User: What is the target, and where does the nanobody sit?

Advisor: It is a cupin type-2 domain-containing protein from the Terrabacteria group. The site spans several strands and nearby loops, mixing hydrophobic and charged side chains. Nothing here has been made or tested; structures and outcomes alike are computed.

User: Here is the target: MADPRRYQTLDGSTINELLHPKHDRVRGMSIAEATVAAGARTHPHRHRAGEEVYYTLSGEGVLQLGGRQERMQPGSIHLIEPGVDHSVTALADAPLRFLCVTAPPYSHEDTELTSPVEA

And the starting binder: QVQLVESGGGLVQAGGSLRLSCAASGSLSSALFVGWYRQAPGKQRELVAVIILGRIGIYADSVEGRSTISSDNAKNTVYLQLSSLKPEDTAVYYCNAIYRVNAEGLTFDKYWGQGTQVTVSS

Computed backbone of the complex, before any changes:
């Protein structure tokens, strides 16, 4: 059986849920570690209600955020407001590792893909 | 307002150990993240370790297996224990704390210490 706290997304990122109110003594938010493989990009998406913060641990990347780009580098913090389309591209040199703080706590029902790759 | 003061740096022989301390003027038990970063001359600042809600430590690959981050709520201090030190660990080490400002959203205050020098010889 797969660990429900650790999973891979379609875009090659790995999620490790560190704290969530359904399992832990934390209120109003959830915290997960995301790893995006070197050179990979996450699928664009947005959260209907959830506000997110990315806190970059290691590696470098580009956060596409609404129509602008912001550099992710160790120690940087980026706020993603509800409803804002975003995606992350890791640079080719190394995996990008970052923490995702989400309030209200993360749920998949709150997440919408926003720029389908045309099929 | 929070002020962070690092201590415990100094000159140490390769293979030795060192414990860095980050003491805060405000409560560190309410901090979301407390992290240690380092910067060597001519290099970009890099993460060493971060402790989340005083509970979960996350480490950079370069120190995995030879470092431990921990908190002492009674002393309002976060520690970074480094062992098996190498000349490549020579850097200024900075403490960083991220506090959630309010419960209604994800607004954060970020504080940095002044840094403490670690020099690993031969």
């Amino acid at each position: 059986m797969a660990d429900p706290r650790r999973y891979q997304t379609l875009d090659g990122s790995t999620i490790n849920e560190l704290l969530h109110p359904k399992h832990d003594r934390v209120r109003g938010m959830s915290i997960a570690e995301a790893t995006v493989a070197a050179g990979a990009r996450t699928h664009p998406h947005r959260h209907r209600a959830g506000e997110e913060v990315y806190y970059t641990l290691s590696g470098e990347g580009v956060l596409q955020l609404g129509g602008r780009q912001e550099r992710m580098q160790p120690g940087s913090i980026h706020l993603i407001e509800p409803g804002v389309d975003h995606s992350v591209t890791a640079l080719a040199d190394a995996p990008l590792r970052f923490l995702c703080v989400t309030a209200p706590p993360y749920s998949h029902e709150d997440t919408e893909l926003t720029s389908p790759v045309e099929a | 307002q929070v002020q962070l003061v690092e201590s415990g740096g100094g000159l140490v022989q390769a293979g030795g150990s060192l414990r860095l301390s980050c003491a805060a003027s405000g409560s560190l038990s309410s901090a979301l993240f407390v992290g240690w970063y380092r910067q060597a001359p001519g290099k970009q600042r890099e993460l060493v370790a971060v402790i989340i809600l005083g509970r979960i430590g996350i480490y950079a690959d370069s120190v995995e297996g030879r470092s431990t981050i921990s908190s002492d709520n009674a002393k309002n201090t976060v520690y970074l224990q480094l062992s098996s030190l190498k000349p490549e660990d020579t850097a200024v080490y900075y403490c960083n704390a991220i506090y959630r400002v309010n419960a209604e959203g994800l607004t954060f205050d970020k504080y940095w210490g002044q840094g403490t020098q670690v020099t690993v010889s031969s």

Numbering runs sequentially along each chain, with no antibody scheme. Is the binder likely to gain or lose affinity with arginine 55 to proline, isoleucine 56 to threonine and phenylalanine 108 to proline?

Advisor: Likely neither; predicted affinity holds, and the start remains the working design. In CDR2, position 55 loses its hydrogen bond to the target's Arg25 backbone, and 56 leaves target Leu18 and Leu19. In CDR3, Pro108 trades target Val53 for Ile77. These contacts seem dispensable, unless the changes offset one another.

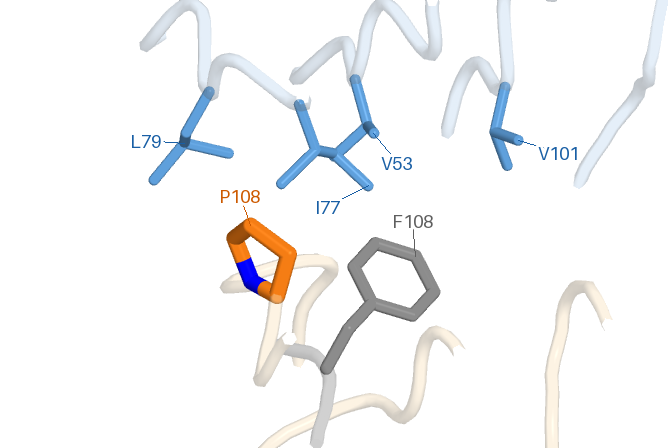
Phenylalanine 108 to proline near target Val53 and Ile77, with the old side chain gray, the new orange and the target blue. In every panel, a dashed line is a polar contact in that particular model; the discussion ignores those that don't recur across predictions.

User: Do leucine 53 to tyrosine and leucine 106 to isoleucine make a poorer binder?

Advisor: Yes, a poorer one is predicted. Tyr53 in CDR2 swaps target Leu19 for Met29. Leu106 in CDR3 lies against target Glu51 to Val53 and Val101 to Ala103, with a backbone hydrogen bond to Glu51; Ile106 meets only target Leu79. That displacement is a plausible cause.

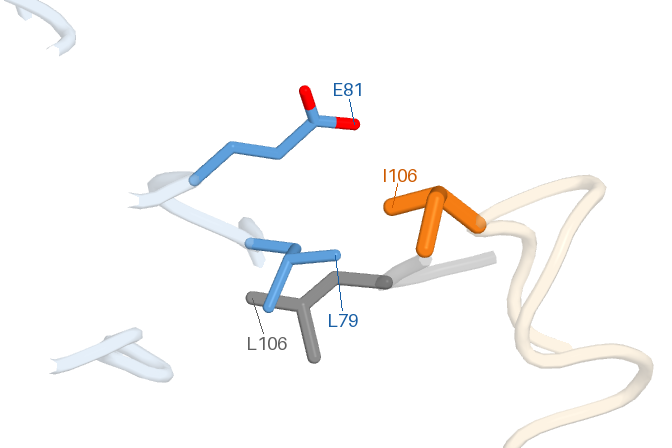
Leucine 106 to isoleucine near target Leu79 and Glu81, with the old binder overlaid on the new pose.

User: Would valine 50 to tyrosine and phenylalanine 108 to tyrosine hurt the grip?

Advisor: Yes, predicted binding weakens greatly. Originally, Val50 in CDR2 grazes target Tyr55 and Leu57, while Phe108 meets target Val53. The variant cannot be placed reliably, so crowding by tyrosine is only a guess.

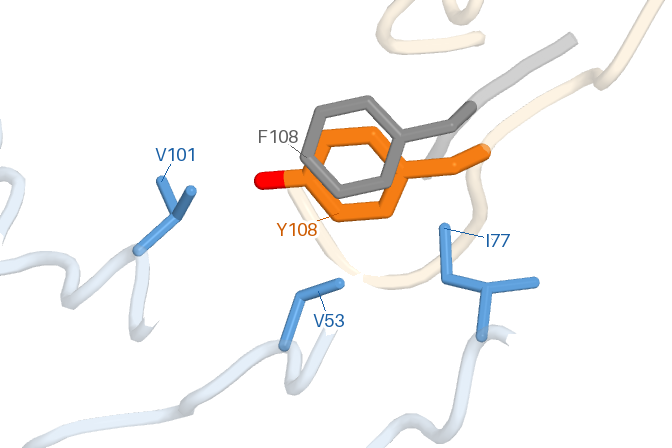
Phenylalanine 108 to tyrosine near target Val53, Ile77 and Val101.

User: Is binding better after phenylalanine 33 to tyrosine and isoleucine 58 to leucine?

Advisor: No, it is predicted to be worse. In CDR1, Tyr33 keeps phenylalanine's partners, target Tyr55, Leu99 and Val101, but brings a hydroxyl that may be costly to bury. In CDR2, Leu58 loosens the contact with target Leu18. Either could be responsible.

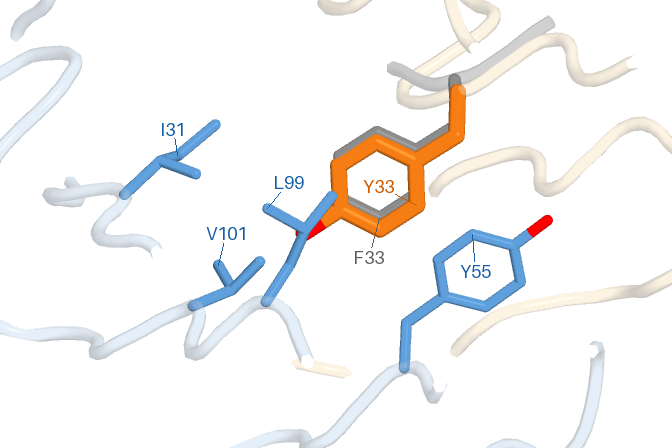
Phenylalanine 33 to tyrosine near target Tyr55, Leu99 and Val101.

User: Does isoleucine 56 to valine bring stronger binding?

Advisor: No, predicted binding matches the working design, which stays. The shorter valine only brushes target Leu18 and Leu19, suggesting that close packing there adds little.

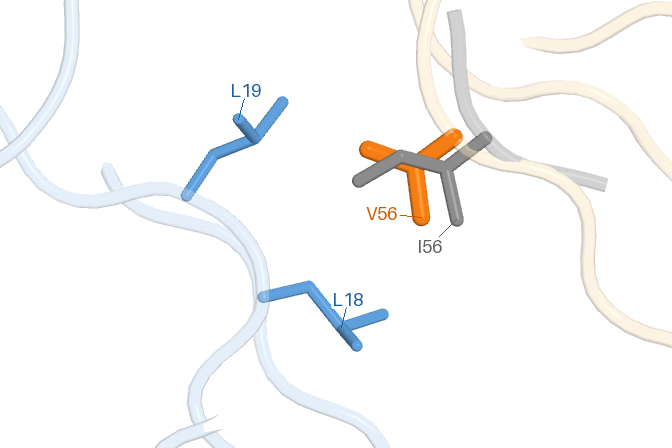
Isoleucine 56 to valine beside target Leu18 and Leu19.

User: Is complex formation favored or disfavored by phenylalanine 108 to isoleucine?

Advisor: Favored, by prediction, so this becomes the working design. Ile108 keeps target Val53 and adds Ile77; a branched aliphatic chain may fit between them better than a flat ring. Binder Ile52 and Leu53 also reach target Ile31, although binder Lys110 loses its hydrogen bond to the target's Gly75 backbone.

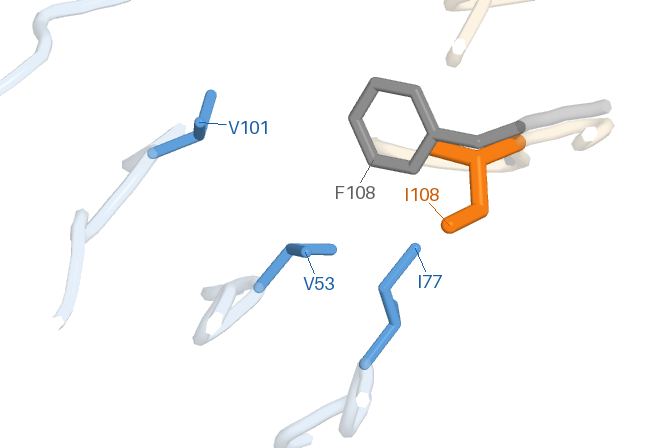
Phenylalanine 108 to isoleucine near target Val53 and Ile77.

User: How does affinity fare with isoleucine 58 to leucine, alanine 103 to glycine and leucine 106 to isoleucine?

Advisor: It is likely to fall. Leu58 settles closer to target Leu18 and Glu33, and CDR3 position 103 makes no lasting contact either way. Ile106 retains only target Glu51, without the hydrogen bond. Branching nearer the backbone may spoil leucine's fit, though this design does not isolate that.

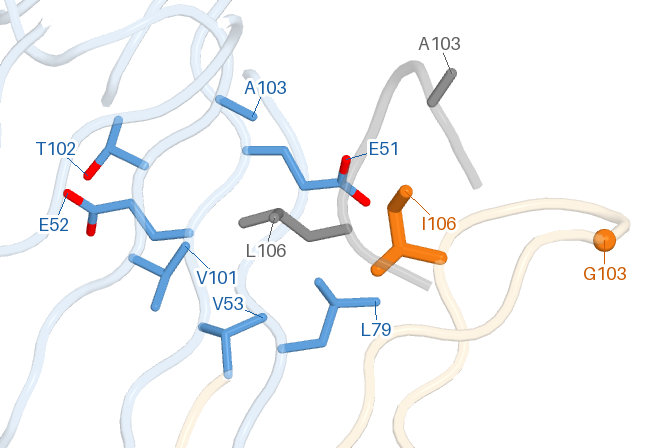
Leucine 106 to isoleucine and alanine 103 to glycine near target Glu51, Val53 and Val101.

User: Does phenylalanine 33 to isoleucine give a poorer binder?

Advisor: No, a computationally equivalent one, and it is not kept. Ile33 holds target Tyr55 and Leu99 but gives up Ile31 and Val101, while binder Val50 gains target Leu57. A ring appears unnecessary here.

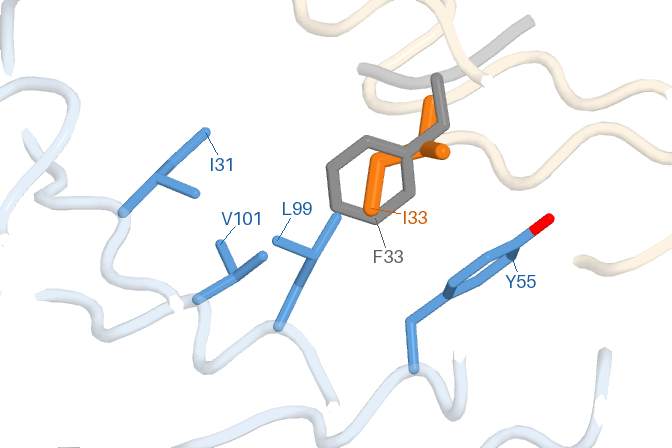
Phenylalanine 33 to isoleucine among target Ile31, Tyr55, Leu99 and Val101.

User: Would leucine 53 to methionine hurt the grip?

Advisor: No, binding is expected to hold steady, and the working design stays. Flexible methionine keeps target Leu19, Met29 and Ile31 and reaches Val26, without evident benefit.

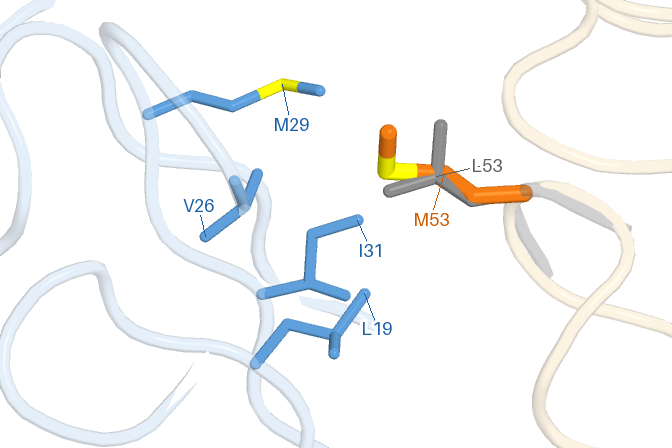
Leucine 53 to methionine among target Leu19, Val26, Met29 and Ile31.

User: Is binding better after phenylalanine 33 to isoleucine, leucine 53 to methionine and tyrosine 99 to phenylalanine together?

Advisor: Better, yes, in the predictions, and all three enter the working design. Ile33 and Met53 make the same contacts as they do singly, and CDR3 position 99 has no stable partner before or after. Binder Val50 now rests against target Tyr55 and Leu57, and framework Arg45 hydrogen-bonds to the target's Pro74 backbone. The binder may sit more snugly, but no single substitution can take the credit.

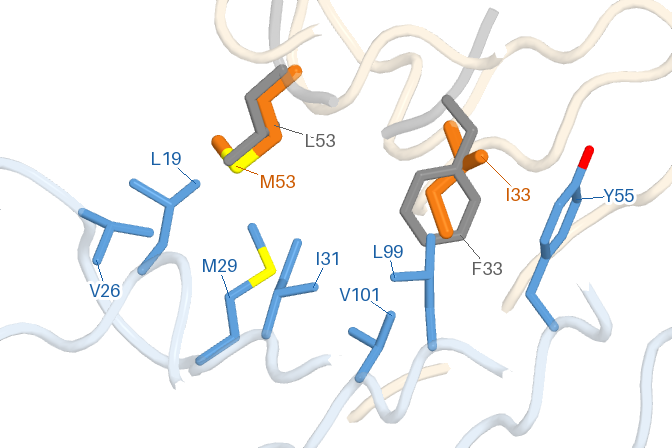
Leucine 53 to methionine and phenylalanine 33 to isoleucine near target Leu19, Met29, Tyr55 and Leu99.

User: Do isoleucine 33 to methionine and methionine 53 to tyrosine strengthen binding?

Advisor: No, modelled binding weakens sharply. Met33 still meets target Tyr55 and Leu99, but Tyr53 loses target Ile31. Binder Val50 loses its packing, and binder Asn96 its hydrogen bond to the target's Gly75 backbone. The new shapes may nudge neighbors away from the surface.

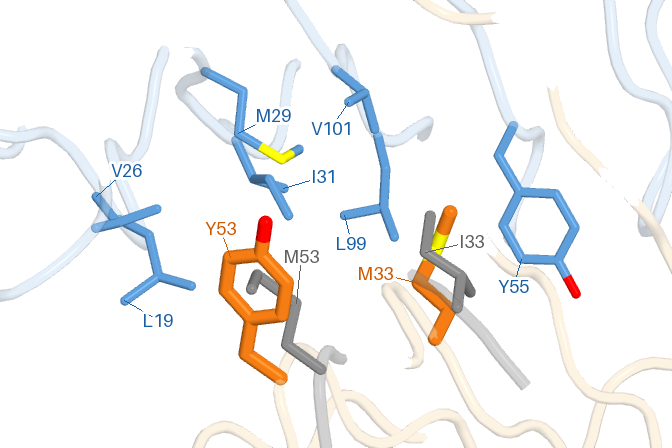
Methionine 53 to tyrosine and isoleucine 33 to methionine near target Met29, Ile31, Tyr55 and Leu99.

User: Does isoleucine 33 to leucine favor the complex?

Advisor: It is predicted to disfavor it. Leucine also touches target Tyr55 and Leu99, yet the same contacts from binder Val50 and Asn96 disappear. Since these side chains are isomers, shape probably matters beyond hydrophobicity.

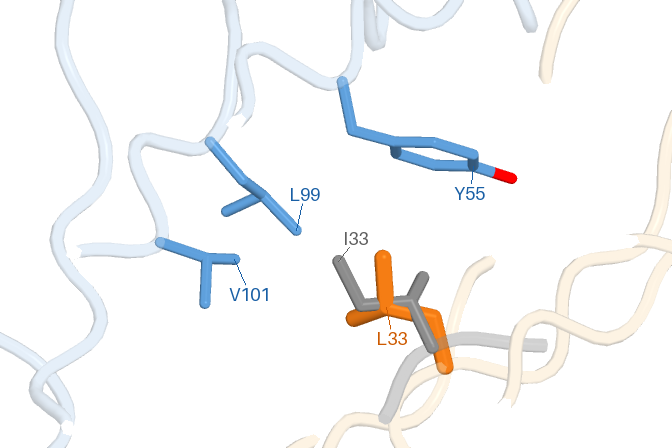
Isoleucine 33 to leucine near target Tyr55, Leu99 and Val101.

User: Is affinity gained or lost with isoleucine 52 to leucine, isoleucine 58 to valine and isoleucine 98 to leucine?

Advisor: Likely lost. In CDR2, Leu52 leaves target Ile31 and Leu99 for Leu18, and position 58 remains peripheral. CDR3 position 98 keeps target Ile77, but binder Asn96 and Lys110 lose hydrogen bonds to the target's backbone. Even conservative substitutions seem able to disturb this fit.

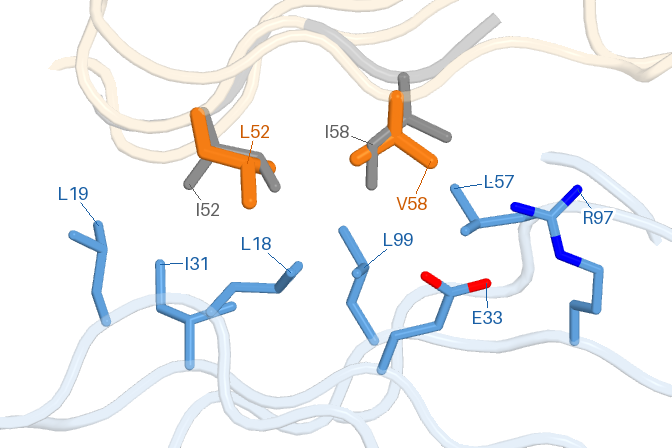
Isoleucine 52 to leucine and isoleucine 58 to valine near target Leu18, Ile31 and Leu99.

User: Do isoleucine 33 to leucine and leucine 106 to tyrosine make a poorer binder?

Advisor: Yes, far poorer by prediction. Position 33 keeps its partners. Tyr106 retains the backbone bond to target Glu51 but abandons the Val53 and Val101 patch for Pro82, despite a new salt bridge from binder Arg100 to target Glu51. Leu33 alone costs less, suggesting that the ring adds to the damage.

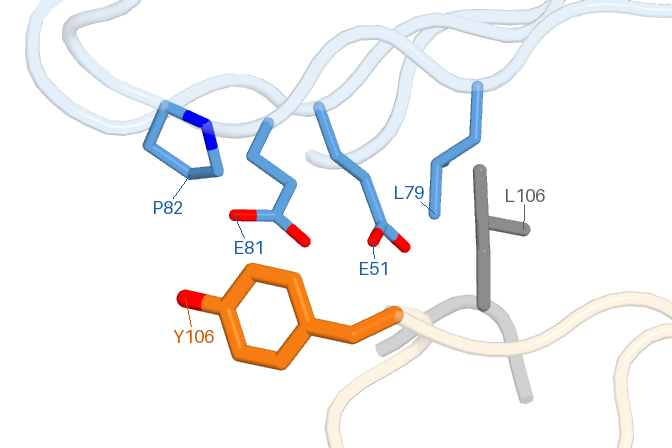
Leucine 106 to tyrosine near target Glu51 and Pro82, with the old binder overlaid on the new pose.

User: Would valine 50 to methionine, isoleucine 52 to histidine and isoleucine 98 to phenylalanine hurt the grip?

Advisor: Yes, a large loss is predicted. The original residues cover target Tyr55, Leu57, Ile31, Leu99 and Ile77. Added bulk or polarity may suit this surface poorly, but no trustworthy arrangement emerges to show why.

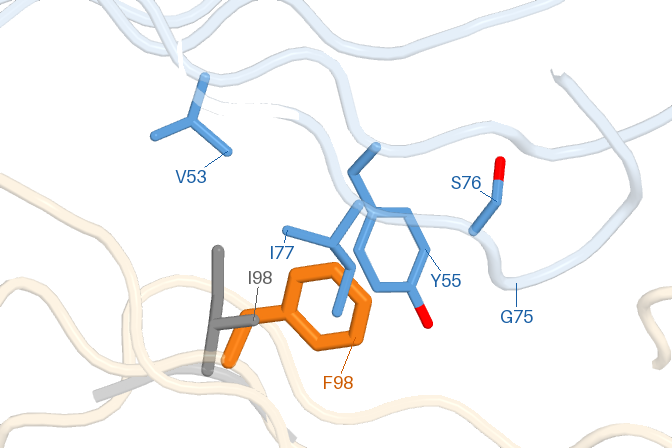
Isoleucine 98 to phenylalanine near target Tyr55 and Ile77, with the variant overlaid on the earlier design's pose.

User: Is binding better after asparagine 96 to tyrosine?

Advisor: No, it is computed to be much worse. Asn96 in CDR3 hydrogen-bonds to target Tyr55 and the Gly75 backbone; tyrosine merely leans on Tyr55. Framework Tyr37 and Arg45 also lose bonds to the target's backbone. A small amide apparently supports a network that the ring disrupts.

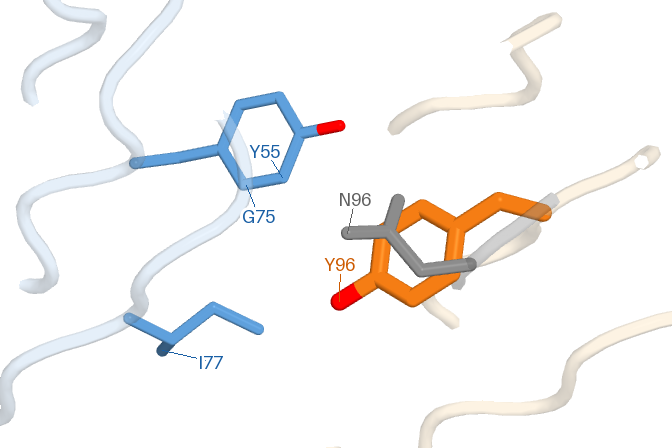
Asparagine 96 to tyrosine near target Tyr55 and Gly75.

User: Do leucine 32 to valine and glycine 57 to arginine bring stronger binding?

Advisor: Yes, stronger binding is predicted, and both are kept. In CDR1, Val32 adds target Ile31 and Val101 to leucine's Met29 contact, while CDR2 position 57 remains without a lasting partner. Binder Gly35 and Gln44 gain hydrogen bonds to target Tyr55 and Glu60, respectively, although binder Leu106 slips off target Glu51 and Glu52. Valine may allow a closer approach, but arginine could contribute indirectly.

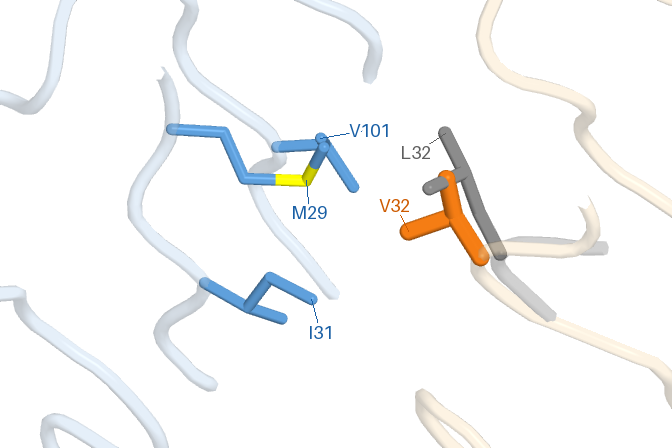
Leucine 32 to valine near target Met29, Ile31 and Val101.

User: Which design is best overall?

Advisor: That one, with a confidently modelled interface and far better predicted binding than the start. It carries Val32, Ile33, Met53, Arg57, Phe99 and Ile108: QVQLVESGGGLVQAGGSLRLSCAASGSLSSAVIVGWYRQAPGKQRELVAVIIMGRIRIYADSVEGRSTISSDNAKNTVYLQLSSLKPEDTAVYYCNAIFRVNAEGLTIDKYWGQGTQVTVSS

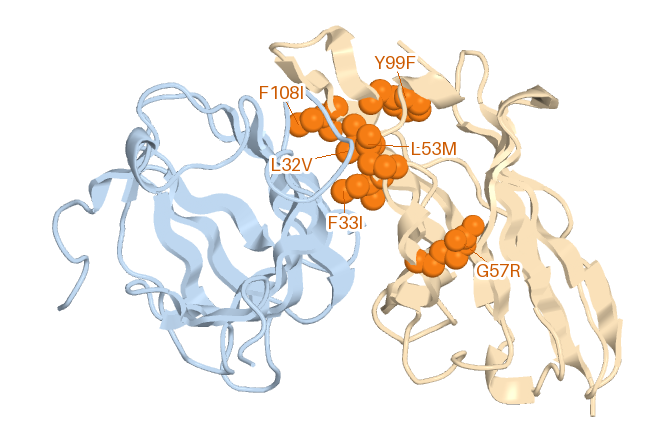
The final complex, with the target pale blue, the binder pale orange and side chains differing from the start as orange spheres.

User: What does this target want from a binder?

Advisor: The predictions favor well-fitted aliphatic side chains beside a hydrogen-bond network. Binder Val32, Ile33, Val50 and Ile52 cover the target's Ile31, Tyr55, Leu57, Leu99 and Val101. Binder Ile98, Leu106 and Ile108 gather around target Val53 and Ile77. Binder Asn96 and Tyr37 supply hydrogen bonds to target Tyr55 and the nearby backbone. Binder position 53 accepts leucine or methionine, and 56 tolerates shortening.

They argue against tyrosine at binder position 96 and leucine at 33. Replacing Leu106, enlarging Val50, altering Ile52 or putting tyrosine at 53 also looks unfavorable, though those substitutions appear only in combinations.